The binder in this run, a nanobody, covered a patch on a GST N-terminal domain-containing protein where a loop runs into a strand and a helix lies alongside. The patch offers exposed backbone, small polar side chains and a hydrophobic stretch that spans strand and helix. All structures and outcomes here were computed, and no affinity was measured.

Target sequence: MHLIQGSSYRPSKLPPKPLEIWAYEGSPFCKLVREVLVELELPHLVRCCARGSPKRQMLYEKAGCFQVPYLVDPNTGVQMFESAEIVEYLQATYAL

Starting nanobody: EVQLVESGGGLVQAGGSLRLSCVASGITISDNPMAWYRQPPGNERDWVATIIDGMTYYADSVKGRFTVSRDNAKNTLYLQMNSLEPEDTATYYCWDPDNDIWGQGTLVTVSS

Co-folded model of the target and the binder:
């Protein structure tokens, strides 16, 4: 049983397909996005882009550059960079 | 019976404009998520734009140049494409993610 600190839980619409987030541990911008995913309890897959990881090359091939956080939402087609825009998108699309 | 039909593609010079239409039949598309994708020659389909209710989202490569909209009375999704570049050359598809239905596509060719 996990303790939810403070009042971080928020009601949400559950996406049928998990979201995909390209990220690496230690990025404060990725942390902002991950906190919203947790608050809204959105199922998601994290693609870890650690230094030297082949996932960095995969992101370059997919998006034309390496920048994290990067969101791919297979439920809407939306794919976007920028932690602030991603946070706004998740809240507008999935928050109740 | 359920169909999405794109139209409005064609040949245009760089800097020009086109408006694509996607007419839905057999389903109502009001308030559903609707998206535009494009497939450049010899490449995979790339996301272009999505409209969710009144909110719009765009791929970075088209922001400020393309506008997605819909007319619920005509059951039609639009893509207004301005300041076209040769890199915008592609077959454009509309997609209804809720029903997982794609149109057959309309070709846009941008010449320099």
């Amino acid at each position: 049983m996990h303790l939810i600190q403070g009042s971080s839980y928020r009601p949400s619409k559950l996406p049928p397909k998990p979201l995909e987030i390209w990220a690496y541990e230690g990025s404060p911008f990725c942390k902002l996005v991950r906190e919203v995913l947790v608050e809204l309890e959105l199922p998601h897959l994290v693609r870890c882009c650690a230094r030297g990881s082949p996932k960095r090359q995969m992101l370059y091939e997919k998006a034309g550059c390496f920048q994290v956080p990067y969101l791919v939402d297979p439920n809407t087609g939306v794919q976007m960079f920028e932690s602030a825009e991603i946070v706004e998108y998740l809240q507008a699309t999935y928050a109740l | 019976e359920v169909q999405l039909v794109e139209s409005g593609g064609g040949l245009v010079q760089a800097g020009g404009s086109l408006r694509l239409s996607c007419v839905a039949s057999g389903i109502t598309i009001s308030d559903n998520p609707m998206a535009w994708y494009r497939q450049p020659p010899g490449n995979e389909r790339d996301w272009v734009a999505t409209i969710i209710d009144g909110m719009t989202y765009y791929a970075d490569s088209v922001k400020g140049r393309f506008t997605v909209s819909r007319d619920n009375a005509k059951n039609t999704l639009y893509l207004q494409m301005n300041s076209l570049e040769p890199e915008d050359t592609a077959t454009y598809y509309c997609w209804d993610p809720d029903n997982d239905i794609w149109g057959q596509g309309t070709l846009v060719t941008v010449s320099s």

Residues are numbered sequentially along each chain, not by an antibody scheme. At the start, the binder's framework residues Tyr37 and Trp47 lay against the target's Gly77, with Trp47 also covering Val78 and Gln79. From the binder's CDR2, Thr50 and Ile52 met the target's loop at Thr76, Met55 reached Ala92 on the helix, and Tyr57 spanned strand and helix. Each step made one or more swaps in the best design so far, called the reference.

The first step was T50S+P97E. The binder's Thr50 hydrogen-bonded to the backbone of the target's Thr76 and packed against Thr76 and Val78, while Pro97 in CDR3 grazed the target's Asn75. Compared with the reference, the pair was predicted to reduce affinity sharply. No reliable pose emerged. Serine keeps the hydroxyl but lacks threonine's methyl group, and glutamate replaces a rigid ring with a charge, so either could have been responsible.

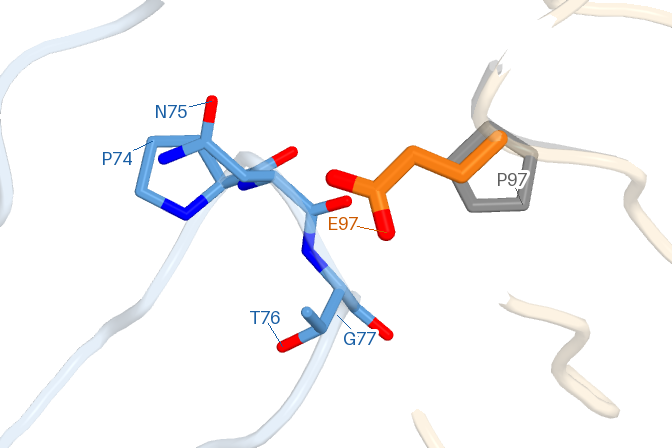
P97E overlaid on the earlier pose near target Pro74, Asn75, Thr76 and Gly77, with the old side chain gray, the new one orange and target residues blue. Dashes in these pictures mark polar contacts in a single prediction; the description keeps to bonds found in a majority of the models.

D53E lengthened an acidic CDR2 side chain that had no steady contact with the target. This variant was expected to bind better, and it became the reference. Glu53 just reached the target's Lys13. The extra methylene may have brought the negative charge nearer the lysine, although so faint a contact is only a partial explanation.

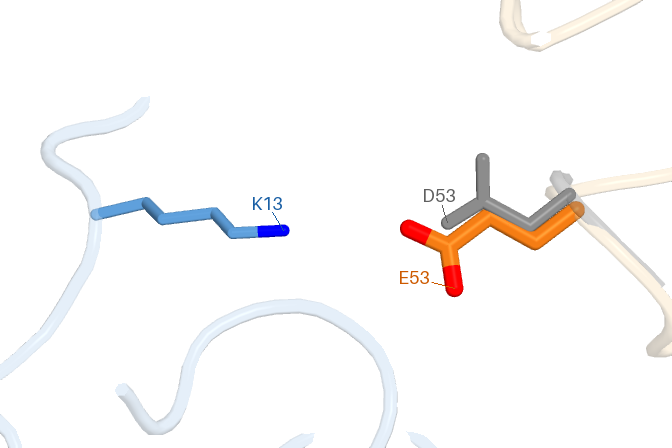
D53E beside target Lys13.

T50W+I52R replaced two binder residues resting on the target's Thr76, including the one that hydrogen-bonded to its backbone. Predicted binding went far down. The variant could not be placed with confidence. Tryptophan and arginine are both much larger than the residues they replaced and may have crowded the loop, but their effects could not be separated.

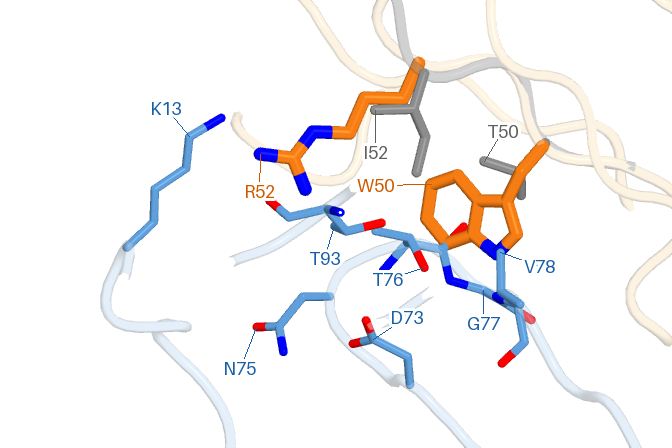
T50W+I52R overlaid on the earlier pose near target Thr76, Gly77 and Val78.

Y57S removed the CDR2 aromatic ring that lay against the target's Val78, Met80 and Tyr89. The swap was predicted to weaken affinity greatly relative to the reference. No dependable pose remained. Serine has a hydroxyl too, but is probably much too short to cover this hydrophobic stretch.

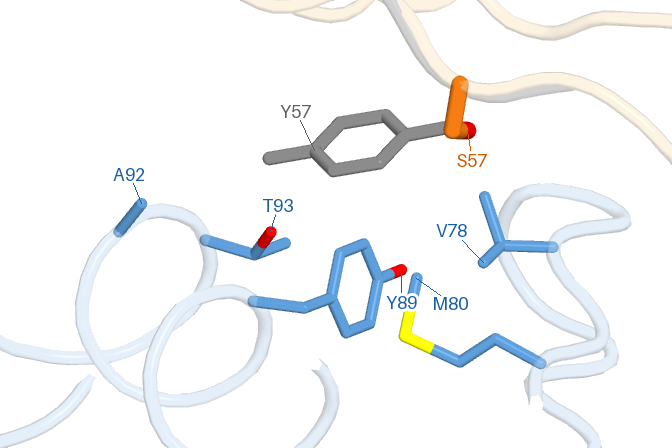
Y57S overlaid on the earlier pose near target Val78, Met80 and Tyr89.

T50N exchanged the threonine that met the target's Thr76 and Val78 for another small polar residue. The modelled result was a far poorer binder. Its position on the target was uncertain. Asparagine can form hydrogen bonds, but its flat amide probably cannot reproduce the way threonine presents a hydroxyl to the backbone and a methyl for packing.

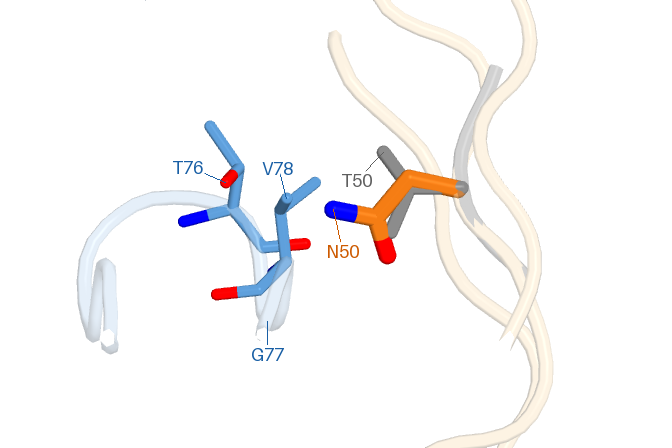
T50N overlaid on the earlier pose near target Thr76, Gly77 and Val78.

I29V+M55R changed Ile29 in CDR1 and Met55 in CDR2. Neither touched the target steadily in the reference, although Met55 had met Ala92 in the starting design. Computed binding went up, and the new reference carried both swaps along with D53E. Val29 still made no steady contact, whereas Arg55 packed against the target's Ala92 and hydrogen-bonded to Thr93. Arginine's long stem and polar tip seem suited to this helix, though the gain belongs to the pair, since neither swap was made alone.

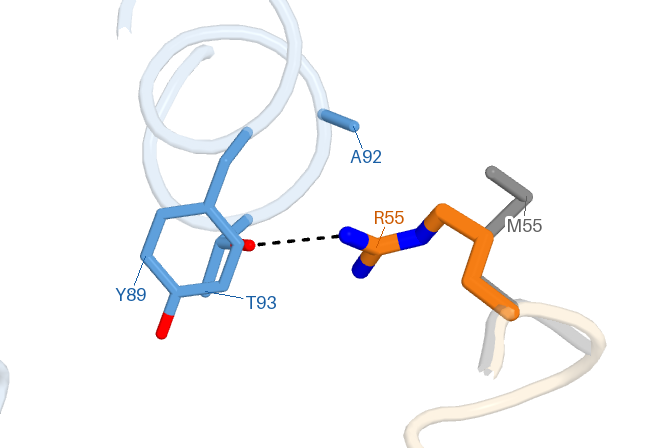
M55R beside target Tyr89, Ala92 and Thr93.

R55F+Y57V altered both the arginine on the target's Ala92 and Thr93 and the tyrosine on Val78, Met80 and Tyr89. Against the new reference, it was predicted to lower affinity steeply. No convincing complex formed in the model. Both replacements are hydrophobic, but phenylalanine cannot supply arginine's hydrogen bond and valine has little of tyrosine's reach.

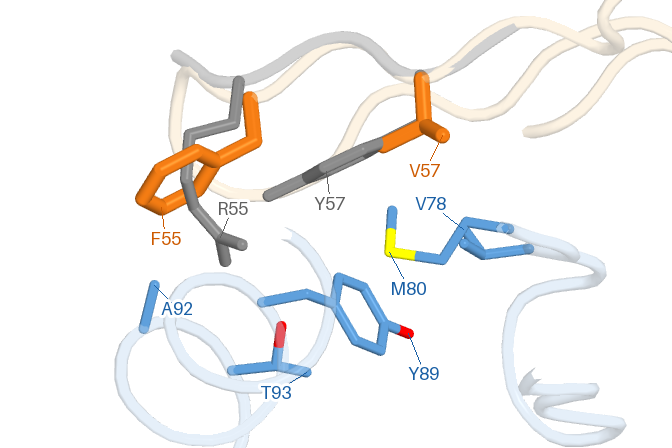
R55F+Y57V overlaid on the earlier pose near target Val78, Met80, Tyr89, Ala92 and Thr93.

A35L+I52H changed Ala35 in CDR1, which brushed the target's Thr76, and Ile52, which packed against it. This variant was expected to bind far less well. It had no trustworthy pose. Extra bulk at 35 and a polar ring at 52 could each have disturbed the fit around the loop.

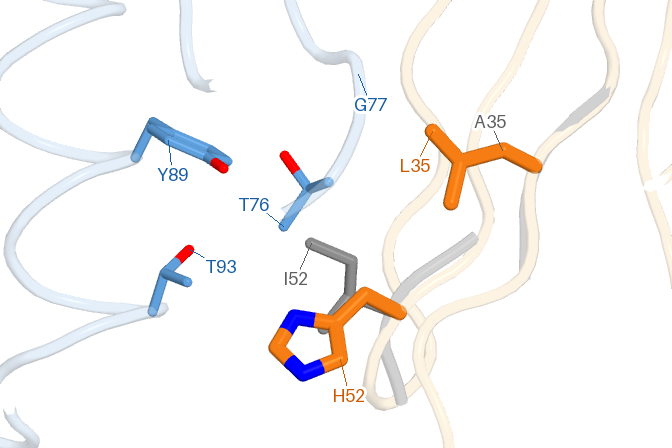
A35L+I52H overlaid on the earlier pose near target Thr76, Gly77, Tyr89 and Thr93.

Y57K put a flexible, charged chain in place of the ring covering the target's Val78, Met80 and Tyr89. Predicted binding went down. Lys57 still lay against Val78 and Tyr89 but lost Met80, and the binder's Glu53 gained a salt bridge with the target's Lys13. Lysine's hydrocarbon stem apparently replaced only part of the ring's surface, and the salt bridge did not make up the difference.

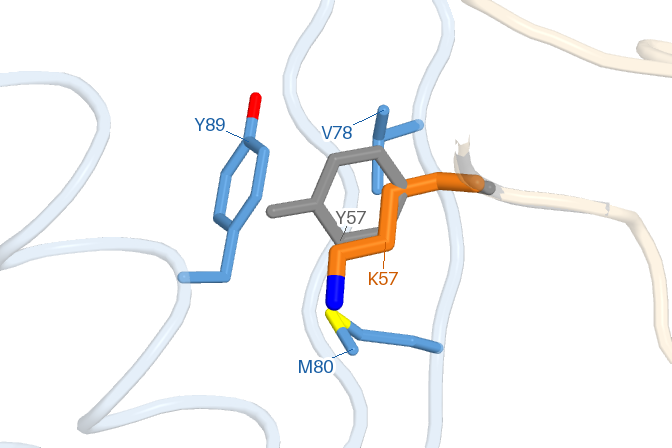
Y57K beside target Val78, Met80 and Tyr89.

A35L+Y57L placed leucine both at the alanine bordering the target's Thr76 and at the tyrosine spanning strand and helix. The pair was predicted to cut affinity heavily compared with the reference. The pose was unresolved. Leucine might be too large at 35, or too short and branched to stand in for a flat ring at 57.

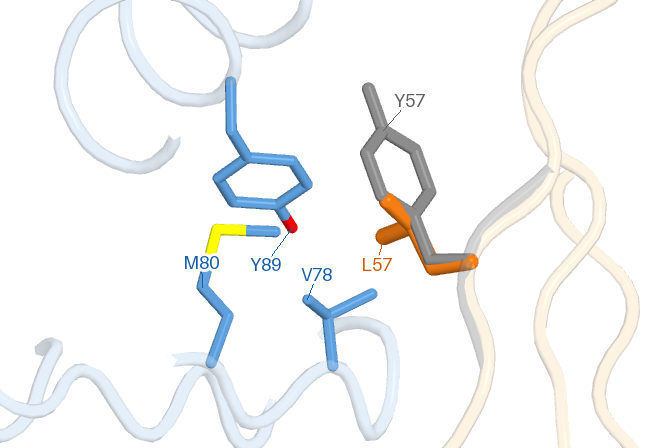
Y57L overlaid on the earlier pose near target Val78, Met80 and Tyr89.

Y57M offered the target's Val78, Met80 and Tyr89 a long, uncharged chain instead of tyrosine. In the model, this made a much weaker binder. Like lysine, Met57 kept Val78 and Tyr89 and lost Met80, and the salt bridge from the binder's Glu53 to Lys13 appeared again. Hydrophobicity alone thus seemed insufficient without the ring's breadth. The contacts do not explain why methionine fared worse than lysine.

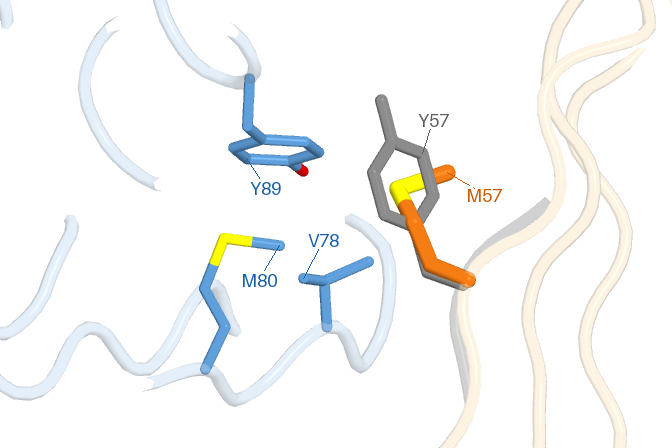
Y57M beside target Val78, Met80 and Tyr89.

R55F, now on its own, replaced the arginine that packed against the target's Ala92 and hydrogen-bonded to Thr93. Computed binding fell a long way. No reliable pose was found. The missing hydrogen bond may be only part of the reason, since earlier designs had docked with methionine here. A rigid ring may also fit the helix less readily than a flexible, unbranched chain.

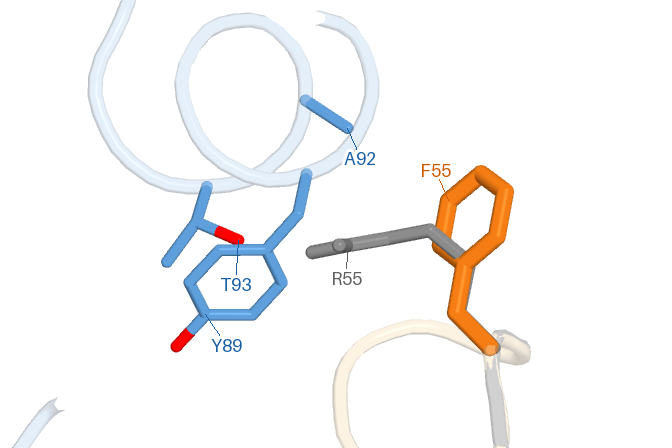
R55F overlaid on the earlier pose near target Tyr89, Ala92 and Thr93.

R55L+W95L changed the same helix-facing arginine together with Trp95 in CDR3, which rested on the target's Thr76 in the reference. The combination was predicted to reduce affinity greatly. The nanobody could not be docked with confidence. It had given up a polar group at the helix and a broad ring at the loop, and the cost of each is unknown.

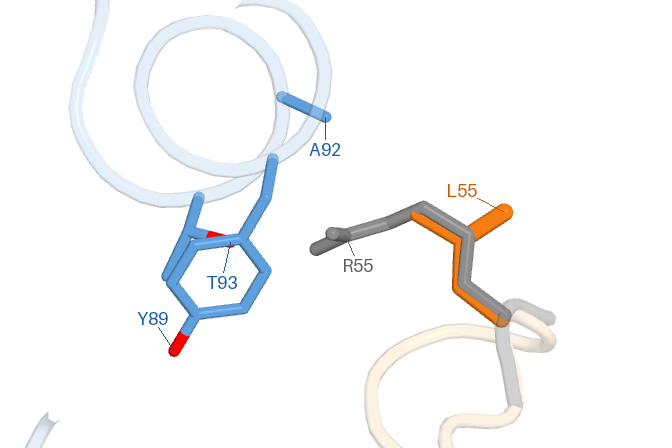
R55L from R55L+W95L, overlaid on the earlier pose near target Tyr89, Ala92 and Thr93.

R55L+P97M paired that leucine, in place of the arginine on the target's Ala92 and Thr93, with a swap of the proline skimming Asn75. The variant was expected to bind much worse. Again no pose was dependable. Leucine cannot hydrogen-bond through its side chain, and removing proline may also have loosened CDR3.

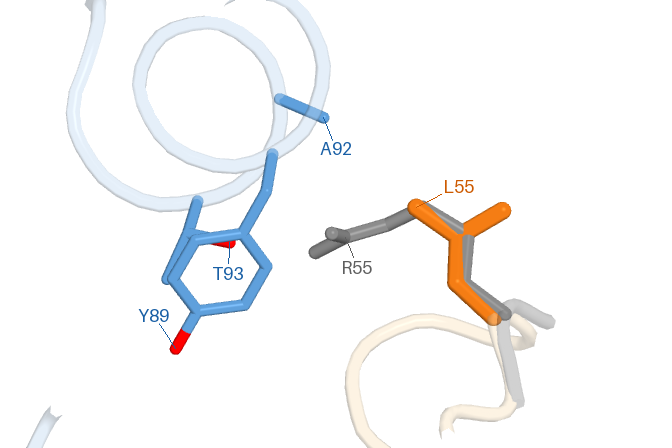
R55L from R55L+P97M, overlaid on the earlier pose near target Tyr89, Ala92 and Thr93.

A35G+R55L removed the methyl group that lightly touched the target's Thr76 and again replaced the arginine on the helix. Modelled binding dropped steeply. The placement remained uncertain. Leucine at 55 was common to three pairs with this result, which casts suspicion on it, but each partner swap could have done harm of its own.

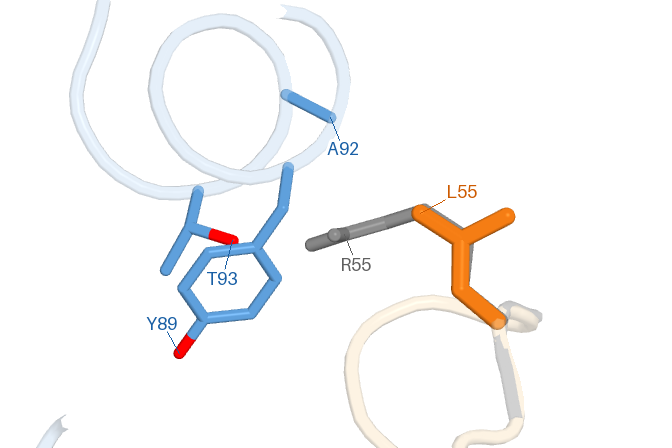
R55L from A35G+R55L, overlaid on the earlier pose near target Tyr89, Ala92 and Thr93.

I52P+R55G changed two CDR2 residues, one lying on the target's Thr76 and the other on Ala92 and Thr93. Relative to the reference, it was predicted to lose a great deal of affinity. No credible pose came out. Proline restricts the backbone and glycine frees it, so the pair may have reshaped CDR2 as well as removing contact surface.

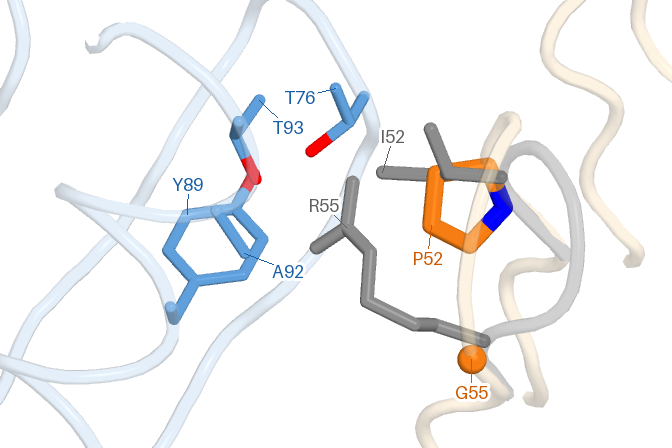
I52P+R55G overlaid on the earlier pose near target Thr76, Tyr89, Ala92 and Thr93.

I52H alone put an imidazole ring where isoleucine had packed against the target's Thr76. This design was expected to bind less well. His52 left Thr76 and only grazed Thr93, and the binder's Arg55 lost its hydrogen bond to Thr93. Elsewhere, the binder's Asp60 and Pro97 settled against the target's Phe81 and Asn75, respectively. The interface seems to have shifted, with the new contacts failing to repay those lost.

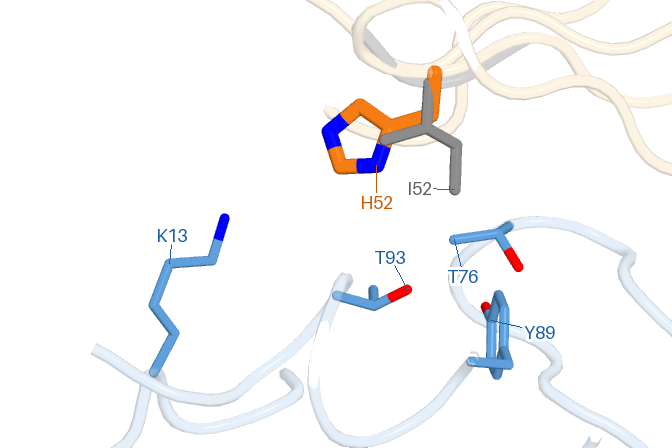
I52H near target Lys13, Thr76, Tyr89 and Thr93.

R55A+Y57V shortened both the arginine on the target's Ala92 and Thr93 and the tyrosine on Val78, Met80 and Tyr89. Predicted binding went sharply down. The model gave no firm placement. The two small side chains probably left the helix largely uncovered, though the loss cannot be divided between them.

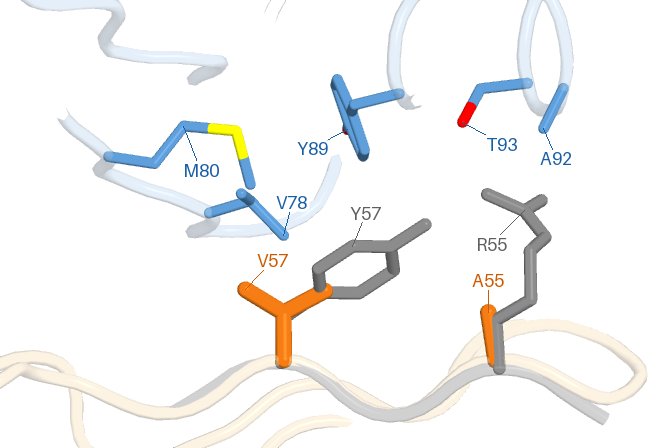
R55A+Y57V overlaid on the earlier pose near target Val78, Met80, Tyr89, Ala92 and Thr93.

Y57G removed the whole side chain that had rested on the target's Val78, Met80 and Tyr89. Compared with the reference, it was predicted to weaken affinity severely. As with serine, there was no reliable pose, consistent with this hydrophobic stretch needing a large side chain over it.

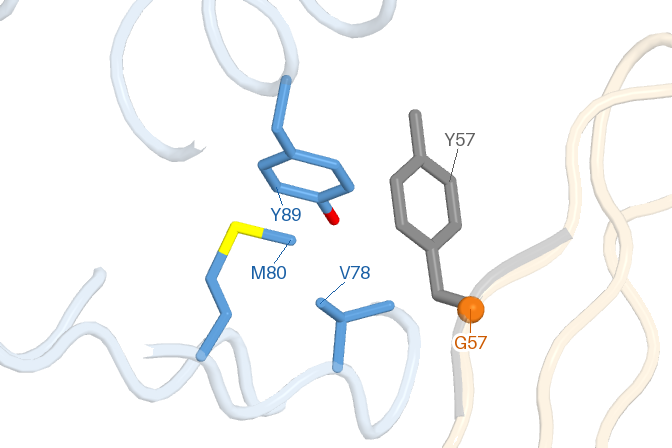
Y57G overlaid on the earlier pose near target Val78, Met80 and Tyr89.

The best design overall was I29V+D53E+M55R. It was predicted to bind far better than the starting nanobody, with moderate confidence in its modelled interface.

Final nanobody: EVQLVESGGGLVQAGGSLRLSCVASGITVSDNPMAWYRQPPGNERDWVATIIEGRTYYADSVKGRFTVSRDNAKNTLYLQMNSLEPEDTATYYCWDPDNDIWGQGTLVTVSS

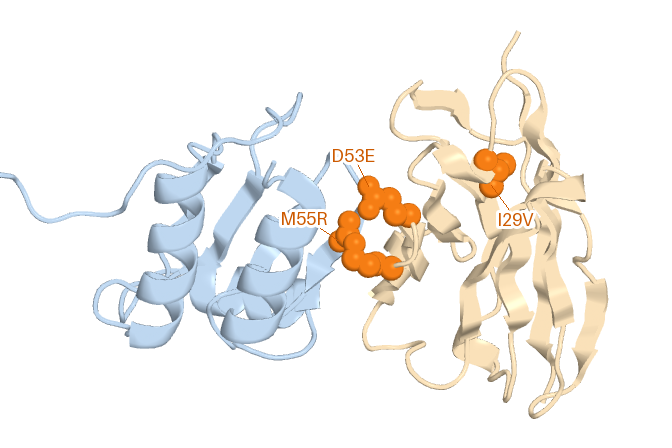
The whole final complex, with the target pale blue, the binder pale orange and the side chains that differ from the start as orange spheres.

For this target, the predictions favor a close fit around the loop at Thr76. The binder's Thr50 supplies both a backbone hydrogen bond and compact packing there, flanked by hydrophobic Ile52 and Trp95. Framework residues Tyr37 and Trp47 lie along the adjoining strand, though neither was varied. Over the target's Val78, Met80 and Tyr89, the predictions favor the broad ring of Tyr57, which no replacement matched, though other aromatics were not tried. At the target's Ala92 and Thr93 they favor a long, flexible side chain with a hydrogen-bonding tip, as in Arg55, and toward Lys13 they prefer glutamate to aspartate at binder position 53.

The swaps to avoid, on the evidence of single changes, are asparagine at binder position 50, histidine at 52, phenylalanine at 55, and small or flexible non-aromatic residues at 57. Changes at 35, 95 and 97, and leucine at 55, appeared only in pairs that were predicted to bind far worse, so they call for caution but were never judged alone.